# Nanobody variants against an Acinetobacter monooxygenase

The target is the antibiotic biosynthesis monooxygenase from Acinetobacter.

Target sequence: MYIVIFKATIRQLDSTYTEMAQKLRDKAIDQYHCVKFEACCENDFEIALSYWNSLEDIQRWQQDAEHLVAQHLGKEKWYQHFNIEICKIERTYSSTNRL

Starting nanobody: QVQLVESGGGLVQAGGSLRLSCAASGFTSGILLMAWYRQAPGKQRELVAAILDDGSTIYADFVKGRFTISRGNAKNTVYLQMNSLSVEDTAVYYCATLRLLRSGDLRTYWGQGTQVTVSS

Modelled complex:
């Protein structure tokens, strides 16, 4: 399993940001086999995590036309800077909920 | 009805050049991006180049300066100039456009493709 770690410092968001971000998350899951998508934001710092079974699916996702436009707007308008890391998950540990 | 029609494909020797054209019809506004993708037999479709509405361009790493995307605004047309072609460039080339509809929805449209064959 692979994880894509997106980190960004927000410069300025506009009215299209939220709508495009939601559409892209939905598209990743529905059309590109993204397993899970999680995000949080604290002040002007954003982290987004996406989980994938294959590097090929990540690559197809990165080449999507809507994603290309969003990346361009991110570079030009939305973000002061951003960083992307693609990692392989070697182990997973989780708690089982206790009664 | 939106239609995209590619042309300019064909057979060319390695080291040669081709110029692909894509004409869009059925709309005149809302184009955010026009792009070329390619698909070789047994492979997945991959981006070649894109041009955004502000004129910014994006190229796949394998292009390495050999291809140039450009747009003819008056004709709703996008071009791909392909130089220094190699056998690895053999594929069906597809035109794509991303449009912002008046409803606010984003829609991607695809052409039927044009074959490019590079012989050694």
């Amino acid at each position: 399993m692979y994880i894509v770690i997106f980190k960004a410092t927000i410069r300025q968001l506009d009215s299209t940001y939220t709508e495009m971000a939601q559409k892209l998350r939905d598209k990743a899951i529905d059309q590109y086999h993204c397993v899970k998508f999680e995000a949080c934001c604290e002040n002007d710092f954003e982290i987004a995590l996406s989980y994938w079974n294959s590097l090929e699916d990540i690559q197809r996702w990165q080449q999507d036309a809507e994603h290309l436009v969003a990346q361009h707007l991110g570079k030009e308008k939305w973000y002061q800077h951003f960083n992307i890391e693609i990692c392989k998950i070697e182990r997973t540990y989780s708690s089982t909920n206790r009664l | 009805q939106v239609q995209l029609v590619e042309s300019g494909g064909g057979l060319v020797q390695a080291g040669g050049s081709l110029r692909l054209s894509c004409a869009a019809s059925g709309f005149t506004s809302g184009i955010l991006l026009m792009a070329w993708y390619r698909q070789a037999p047994g492979k997945q479709r991959e981006l070649v180049a894109a041009i955004l509405d502000d004129g910014s361009t994006i190229y796949a790493d394998f292009v390495k300066g050999r291809f140039t995307i450009s747009r003819g605004n008056a004709k709703n047309t996008v071009y791909l100039q392909m130089n220094s072609l190699s056998v690895e460039d053999t594929a069906v080339y597809y035109c794509a456009t991303l449009r912002l509809l008046r409803s606010g929805d984003l829609r991607t449209y695809w052409g039927q493709g044009t074959q490019v064959t590079v012989s050694s």

All structures here come from models, and every effect on binding is computed from them rather than measured.

## Round 1

The binder's mutations are L to Y at position 32 and L to I at position 106. L32, in CDR1, grazes target V69, while L106, in CDR3, rests against target E66.

Predicted affinity decreases, so the starting sequence remains the working design. The variant cannot be placed reliably, leaving no contacts to explain the loss.

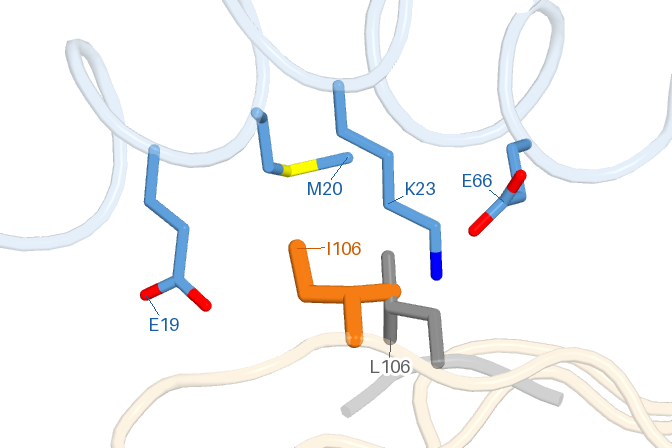
L to I at binder position 106, with the old side chain gray, the new one orange, and target E19, M20, K23 and E66 blue. Each close-up shows one of several predicted models, with close polar atoms joined by dashes; the discussion ignores those that don't recur across predictions.

## Round 2

The binder takes D to T at position 54 and L to Y at position 98. D54, in CDR2, hydrogen-bonds to target H72, and L98, in CDR3, covers target A65, E66 and V69.

The pair is predicted to impair binding and is dropped. Its binding geometry is uncertain, though tyrosine may be too bulky so close to the target helix.

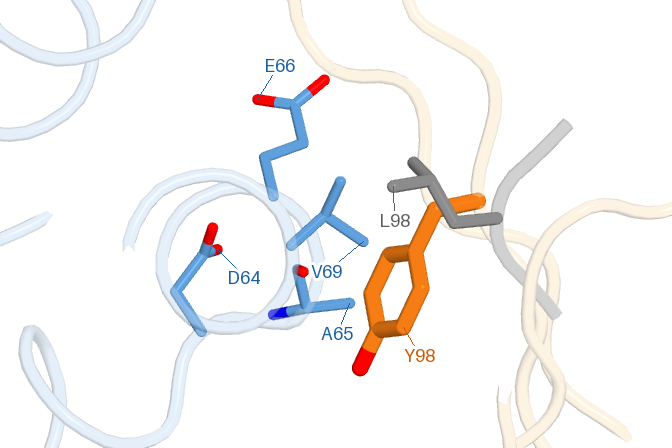
L to Y at binder position 98, overlaid on the earlier pose beside target D64, A65, E66 and V69.

## Round 3

D to Y at position 54 and L to H at position 106 replace binder residues that contact target H72 and E66, respectively.

The modelled interaction gets weaker, and the working design stays. No dependable arrangement emerges to show which mutation matters.

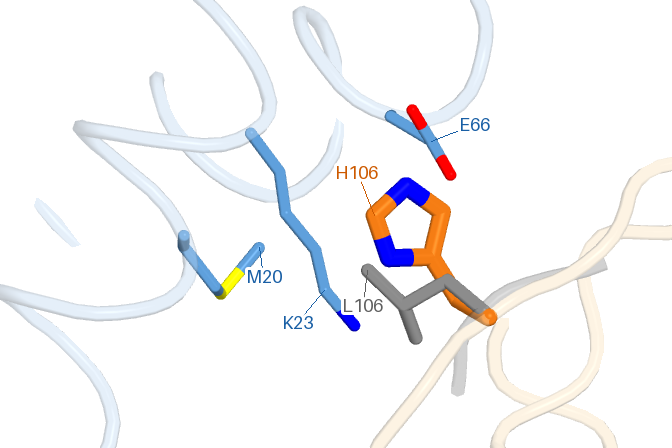
L to H at binder position 106, overlaid on the earlier pose near target M20, K23 and E66.

## Round 4

The same binder partners of target H72 and E66 change again: D to Q at position 54 and L to I at position 106.

Predicted affinity falls, and neither is kept. The new contacts are unresolved. Round 1 shares this isoleucine, so its branching near the backbone may be unwelcome, but neither round isolates it.

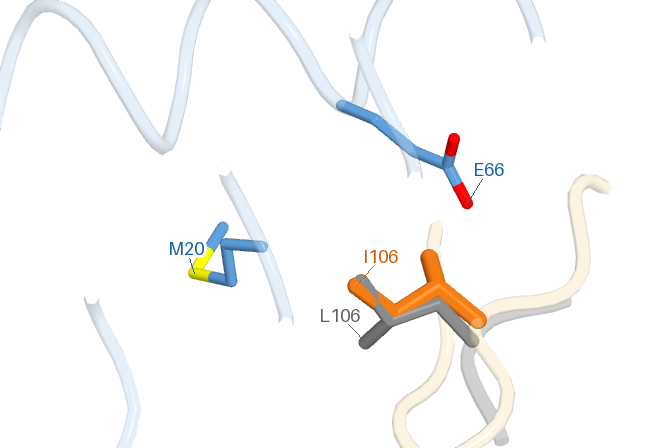
L to I at binder position 106, superimposed on the earlier pose with target M20 and E66.

## Round 5

This round combines S to N at position 56, in CDR2, with L to K at position 106. Binder S56 only brushes target H72, while L106 lies against target E66.

Predicted affinity decreases sharply, and the pair is discarded. Lysine might seem a natural partner for glutamate, but there is no trustworthy placement to support a salt bridge or explain the drop.

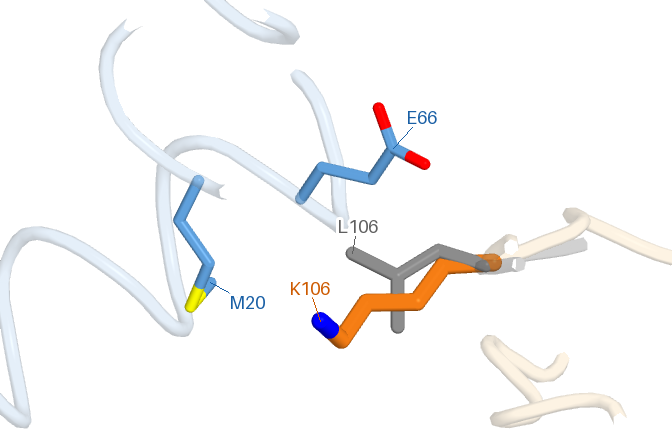
L to K at binder position 106, overlaid on the earlier pose beside target M20 and E66.

## Round 6

CDR2 receives L to F at position 52 and S to G at position 56. Binder L52 sits against target V69 and H72, and S56 skims that histidine.

The modelled interaction gets much stronger, and this becomes the working design. F52 reaches target L68 as well as V69 and H72, and binder D54 now also leans on H72. G56 has no lasting contact. The aromatic ring probably covers the helix's hydrophobic face more fully, and glycine may ease the loop's turn, but their shares cannot be separated.

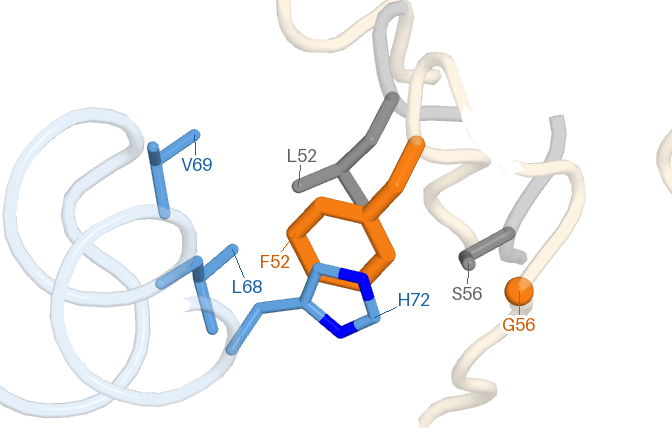
L to F at binder position 52 and S to G at position 56, with target L68, V69 and H72.

## Round 7

The mutations are L to V at position 33, in CDR1, and G to V at position 104, in CDR3. Binder L33 contacts target L68 and V69, while G104 lightly touches target E19 and K23.

They are predicted to impair binding severely and are set aside. With no reliable model of the complex, the reasons are tentative: valine may fall short at 33 or strain the loop at 104.

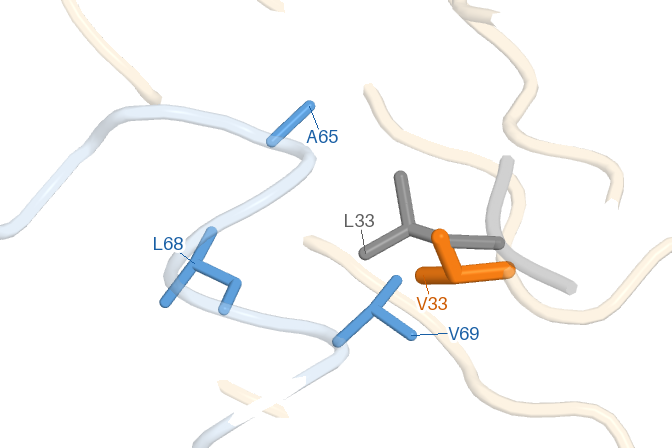
L to V at binder position 33, with target A65, L68 and V69.

## Round 8

The binder takes L to M at position 33 and L to V at position 98. L33 meets target L68 and V69, and L98 meets target A65, E66 and V69.

Predicted affinity increases, and both mutations join the working design. M33 adds target A65, while V98 gives up E66. Binder T108 gains a backbone hydrogen bond to that glutamate, binder L106 reaches target V69, and the hydrogen bond to target H72 passes from binder D54 to D53. Flexible methionine plausibly fills space along the helix, while the smaller valine lets CDR3 settle.

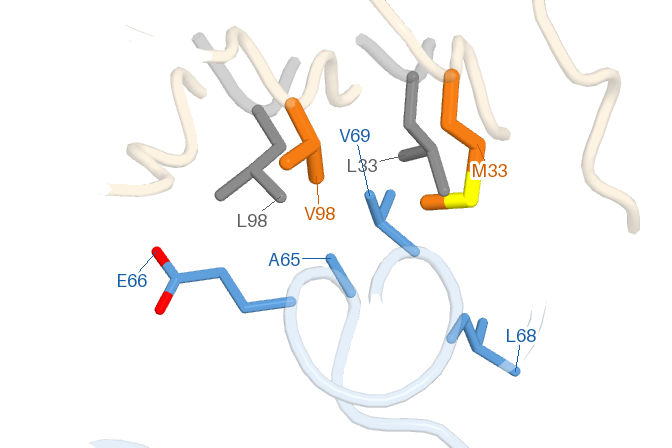
L to V at binder position 98 and L to M at position 33, with target A65, E66, L68 and V69.

## Round 9

Next come M to I at position 33 and V to N at position 98. Both outgoing binder residues touch target A65 and V69, and M33 also touches target L68.

The modelled interaction gets far weaker, so M33 and V98 stay. Neither replacement reaches target A65. Binder F52 also loses target L68, and binder L47 loses its backbone hydrogen bond to target Q63. A branched side chain and a polar amide probably fit this nonpolar patch poorly, disturbing their neighbours.

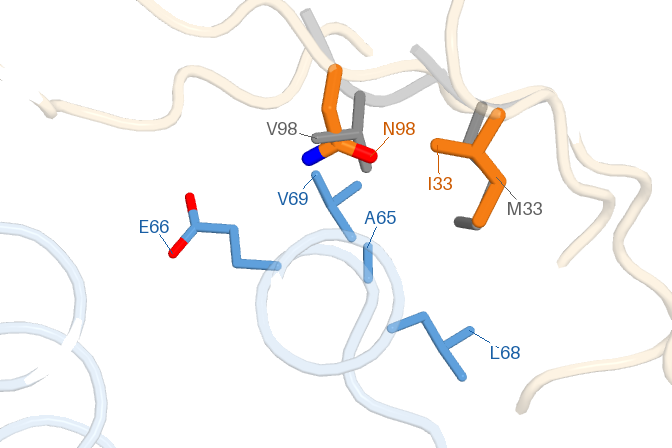
M to I at binder position 33 and V to N at position 98, with target A65, E66, L68 and V69.

## Round 10

This round pairs L to V at position 32 with D to Q at position 105, in CDR3. Binder L32 now contacts target V69 and L73, and D105 forms a salt bridge with target K23.

Predicted affinity is essentially unchanged, and the working design stands. V32 keeps only V69, and Q105 touches K23 without the charge pairing. The lost contacts may contribute little, as is common for salt bridges that compete with water.

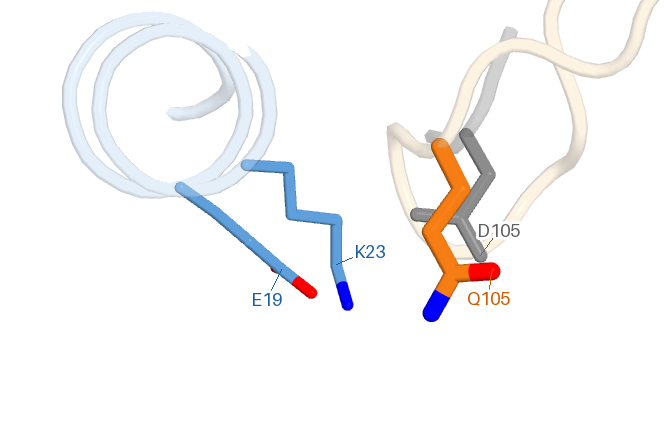
D to Q at binder position 105, with target E19 and K23.

## Round 11

The mutations are I to L at position 58, in CDR2, and V to L at position 98. Binder I58 rests on target L68, and V98 on target A65 and V69.

The combination is predicted to impair binding and is not retained. L58 hardly reaches L68. L98 regains target E66, but binder T108 loses its backbone bond there and binder L106 leaves target V69. This reverses several changes from round 8, suggesting that leucine at 98 crowds CDR3.

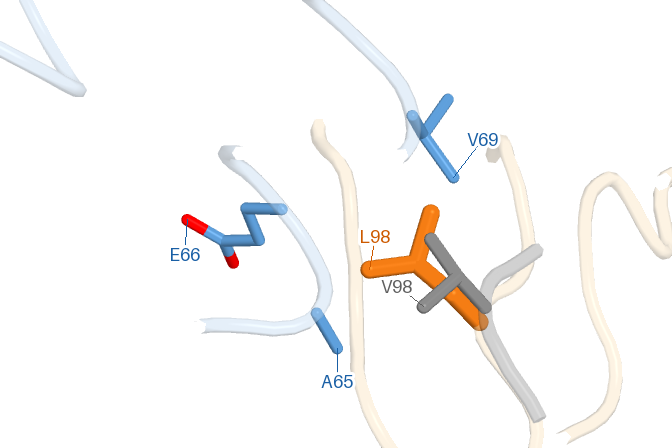
V to L at binder position 98, with target A65, E66 and V69.

## Round 12

The binder receives F to T at position 52 and L to R at position 106. F52 spans target L68, V69 and H72, while L106 lies among target M20, E66 and V69.

Predicted affinity drops steeply, and both are rejected. The variant's placement is uncertain. Removing the ring and putting a charge among partly hydrophobic neighbours could each be costly.

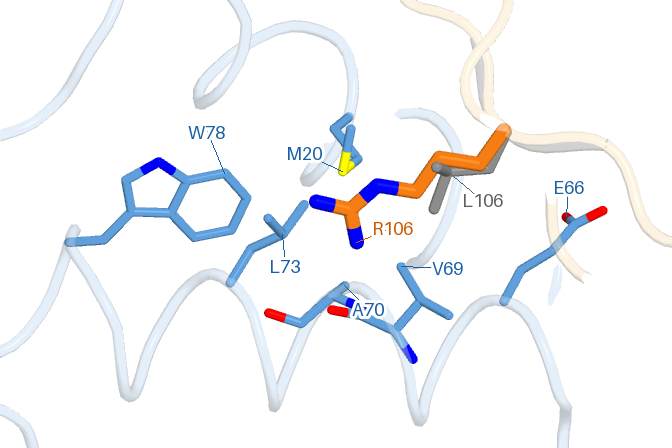
L to R at binder position 106, overlaid on the earlier pose among target M20, E66, V69, A70, L73 and W78.

## Round 13

L to W at position 32 accompanies T to R at position 108, in CDR3. Binder L32 touches target V69 and L73, and T108 makes backbone and side-chain hydrogen bonds with target E66.

The modelled interaction weakens, leaving the working design as it is. W32 keeps only L73. R108 lies against target A65 and E66 and retains the backbone bond, but loses the side-chain bond and approaches target K27. Repulsion between these positive charges, or the lost contacts, may be responsible.

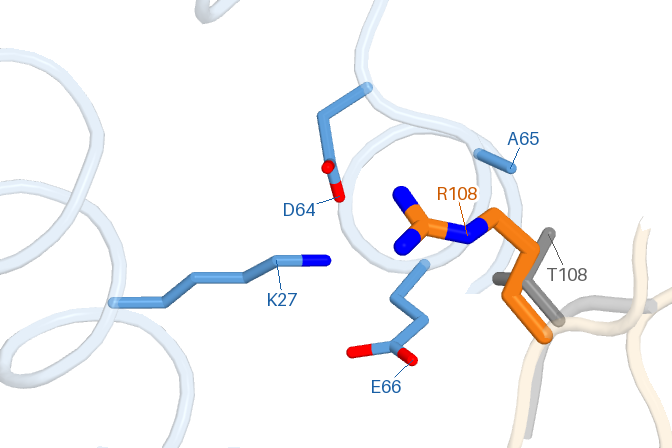
T to R at binder position 108, with target K27, D64, A65 and E66.

## Round 14

Here the mutations are F to I at position 52 and L to F at position 106. Binder F52 covers target L68, V69 and H72, and L106 contacts target M20, E66 and V69.

Predicted affinity decreases, and neither carries forward. I52 holds only H72. F106 trades V69 for target L73 and gains a backbone hydrogen bond to target K23, while binder I58 loses target L68. Thinner coverage of L68 and V69 seems to outweigh the gains.

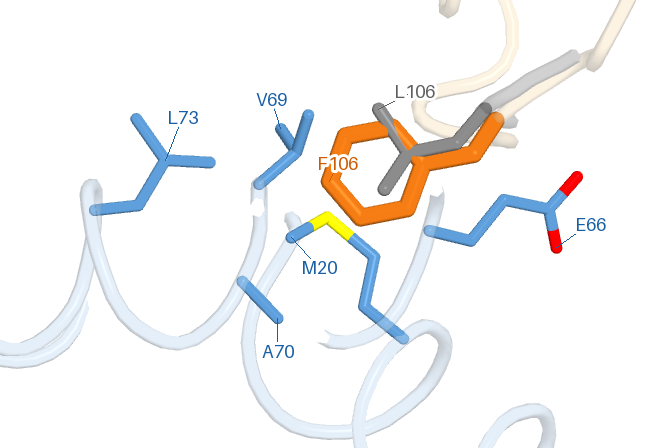
L to F at binder position 106, with target M20, E66, V69, A70 and L73.

## Round 15

CDR2 takes D to S at position 53 and I to L at position 58. Binder D53 hydrogen-bonds to target H72, and I58 touches target L68.

The modelled interaction is about as strong as before, and the working design is kept. S53 has no persistent contact, but binder D54 takes over the bond to H72, which probably compensates. L58 maintains the L68 contact, and its apparent tolerance points to position 98 as the likelier cause in round 11.

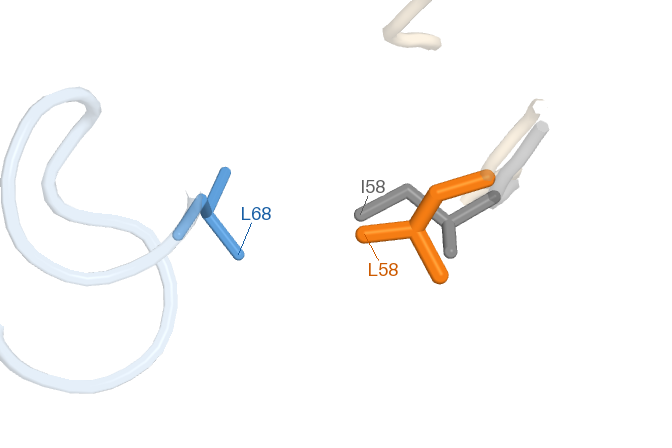
I to L at binder position 58, with target L68.

## Round 16

F to M at position 52 comes with L to H at position 106. Binder F52 lies over target L68, V69 and H72, and L106 against target M20, E66 and V69.

The pair is predicted to impair binding and is dropped. H106 forms hydrogen bonds with target E66 and K23, but both new residues miss V69, and binder T108 loses its backbone bond to E66. The added polar contacts apparently do not repay these losses.

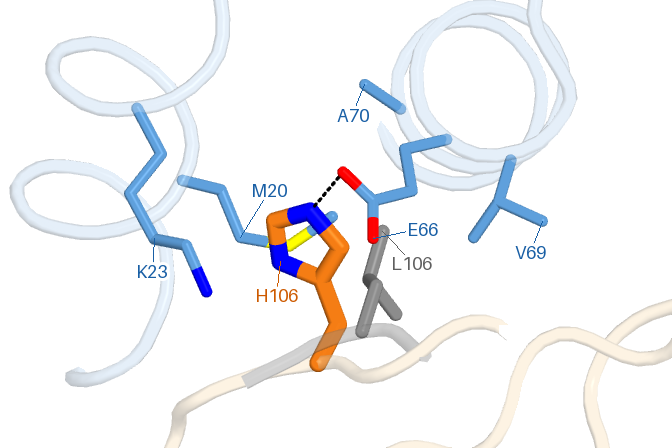
L to H at binder position 106, with target M20, K23, E66, V69 and A70.

## The resulting design and what the predictions favor

The best design overall comes from round 8, with much higher predicted affinity than the start. It carries L to M at position 33, L to F at position 52, S to G at position 56 and L to V at position 98.

Final sequence: QVQLVESGGGLVQAGGSLRLSCAASGFTSGILMMAWYRQAPGKQRELVAAIFDDGGTIYADFVKGRFTISRGNAKNTVYLQMNSLSVEDTAVYYCATVRLLRSGDLRTYWGQGTQVTVSS

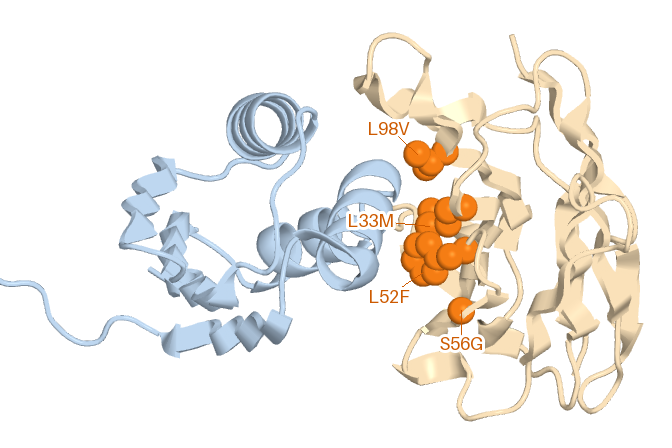
The whole final complex, with the target pale blue, the binder pale orange, and side chains that differ from the start as orange spheres.

The predictions favor close hydrophobic coverage of the target helix at A65, L68 and V69. On the binder, that means an aromatic ring at 52, flexible methionine at 33, compact valine at 98 and leucine at 106, with glycine at 56 accompanying the ring. Because the mutations come in pairs, these individual preferences remain inferences.

Around this core, the favored design hydrogen-bonds to target E66 through T108 and to target H72 through a CDR2 aspartate. Binder framework residues Y37, Q44 and L47 bond to the target stretch containing R60, Q63 and A65, but are never varied. Modest changes at binder positions 32, 53, 58 and 105 appear tolerated.

The predictions disfavor variants that remove the ring at 52, put valine or isoleucine at 33, make 98 larger or polar, replace leucine at 106, or bring a positive charge at 108 near target K27.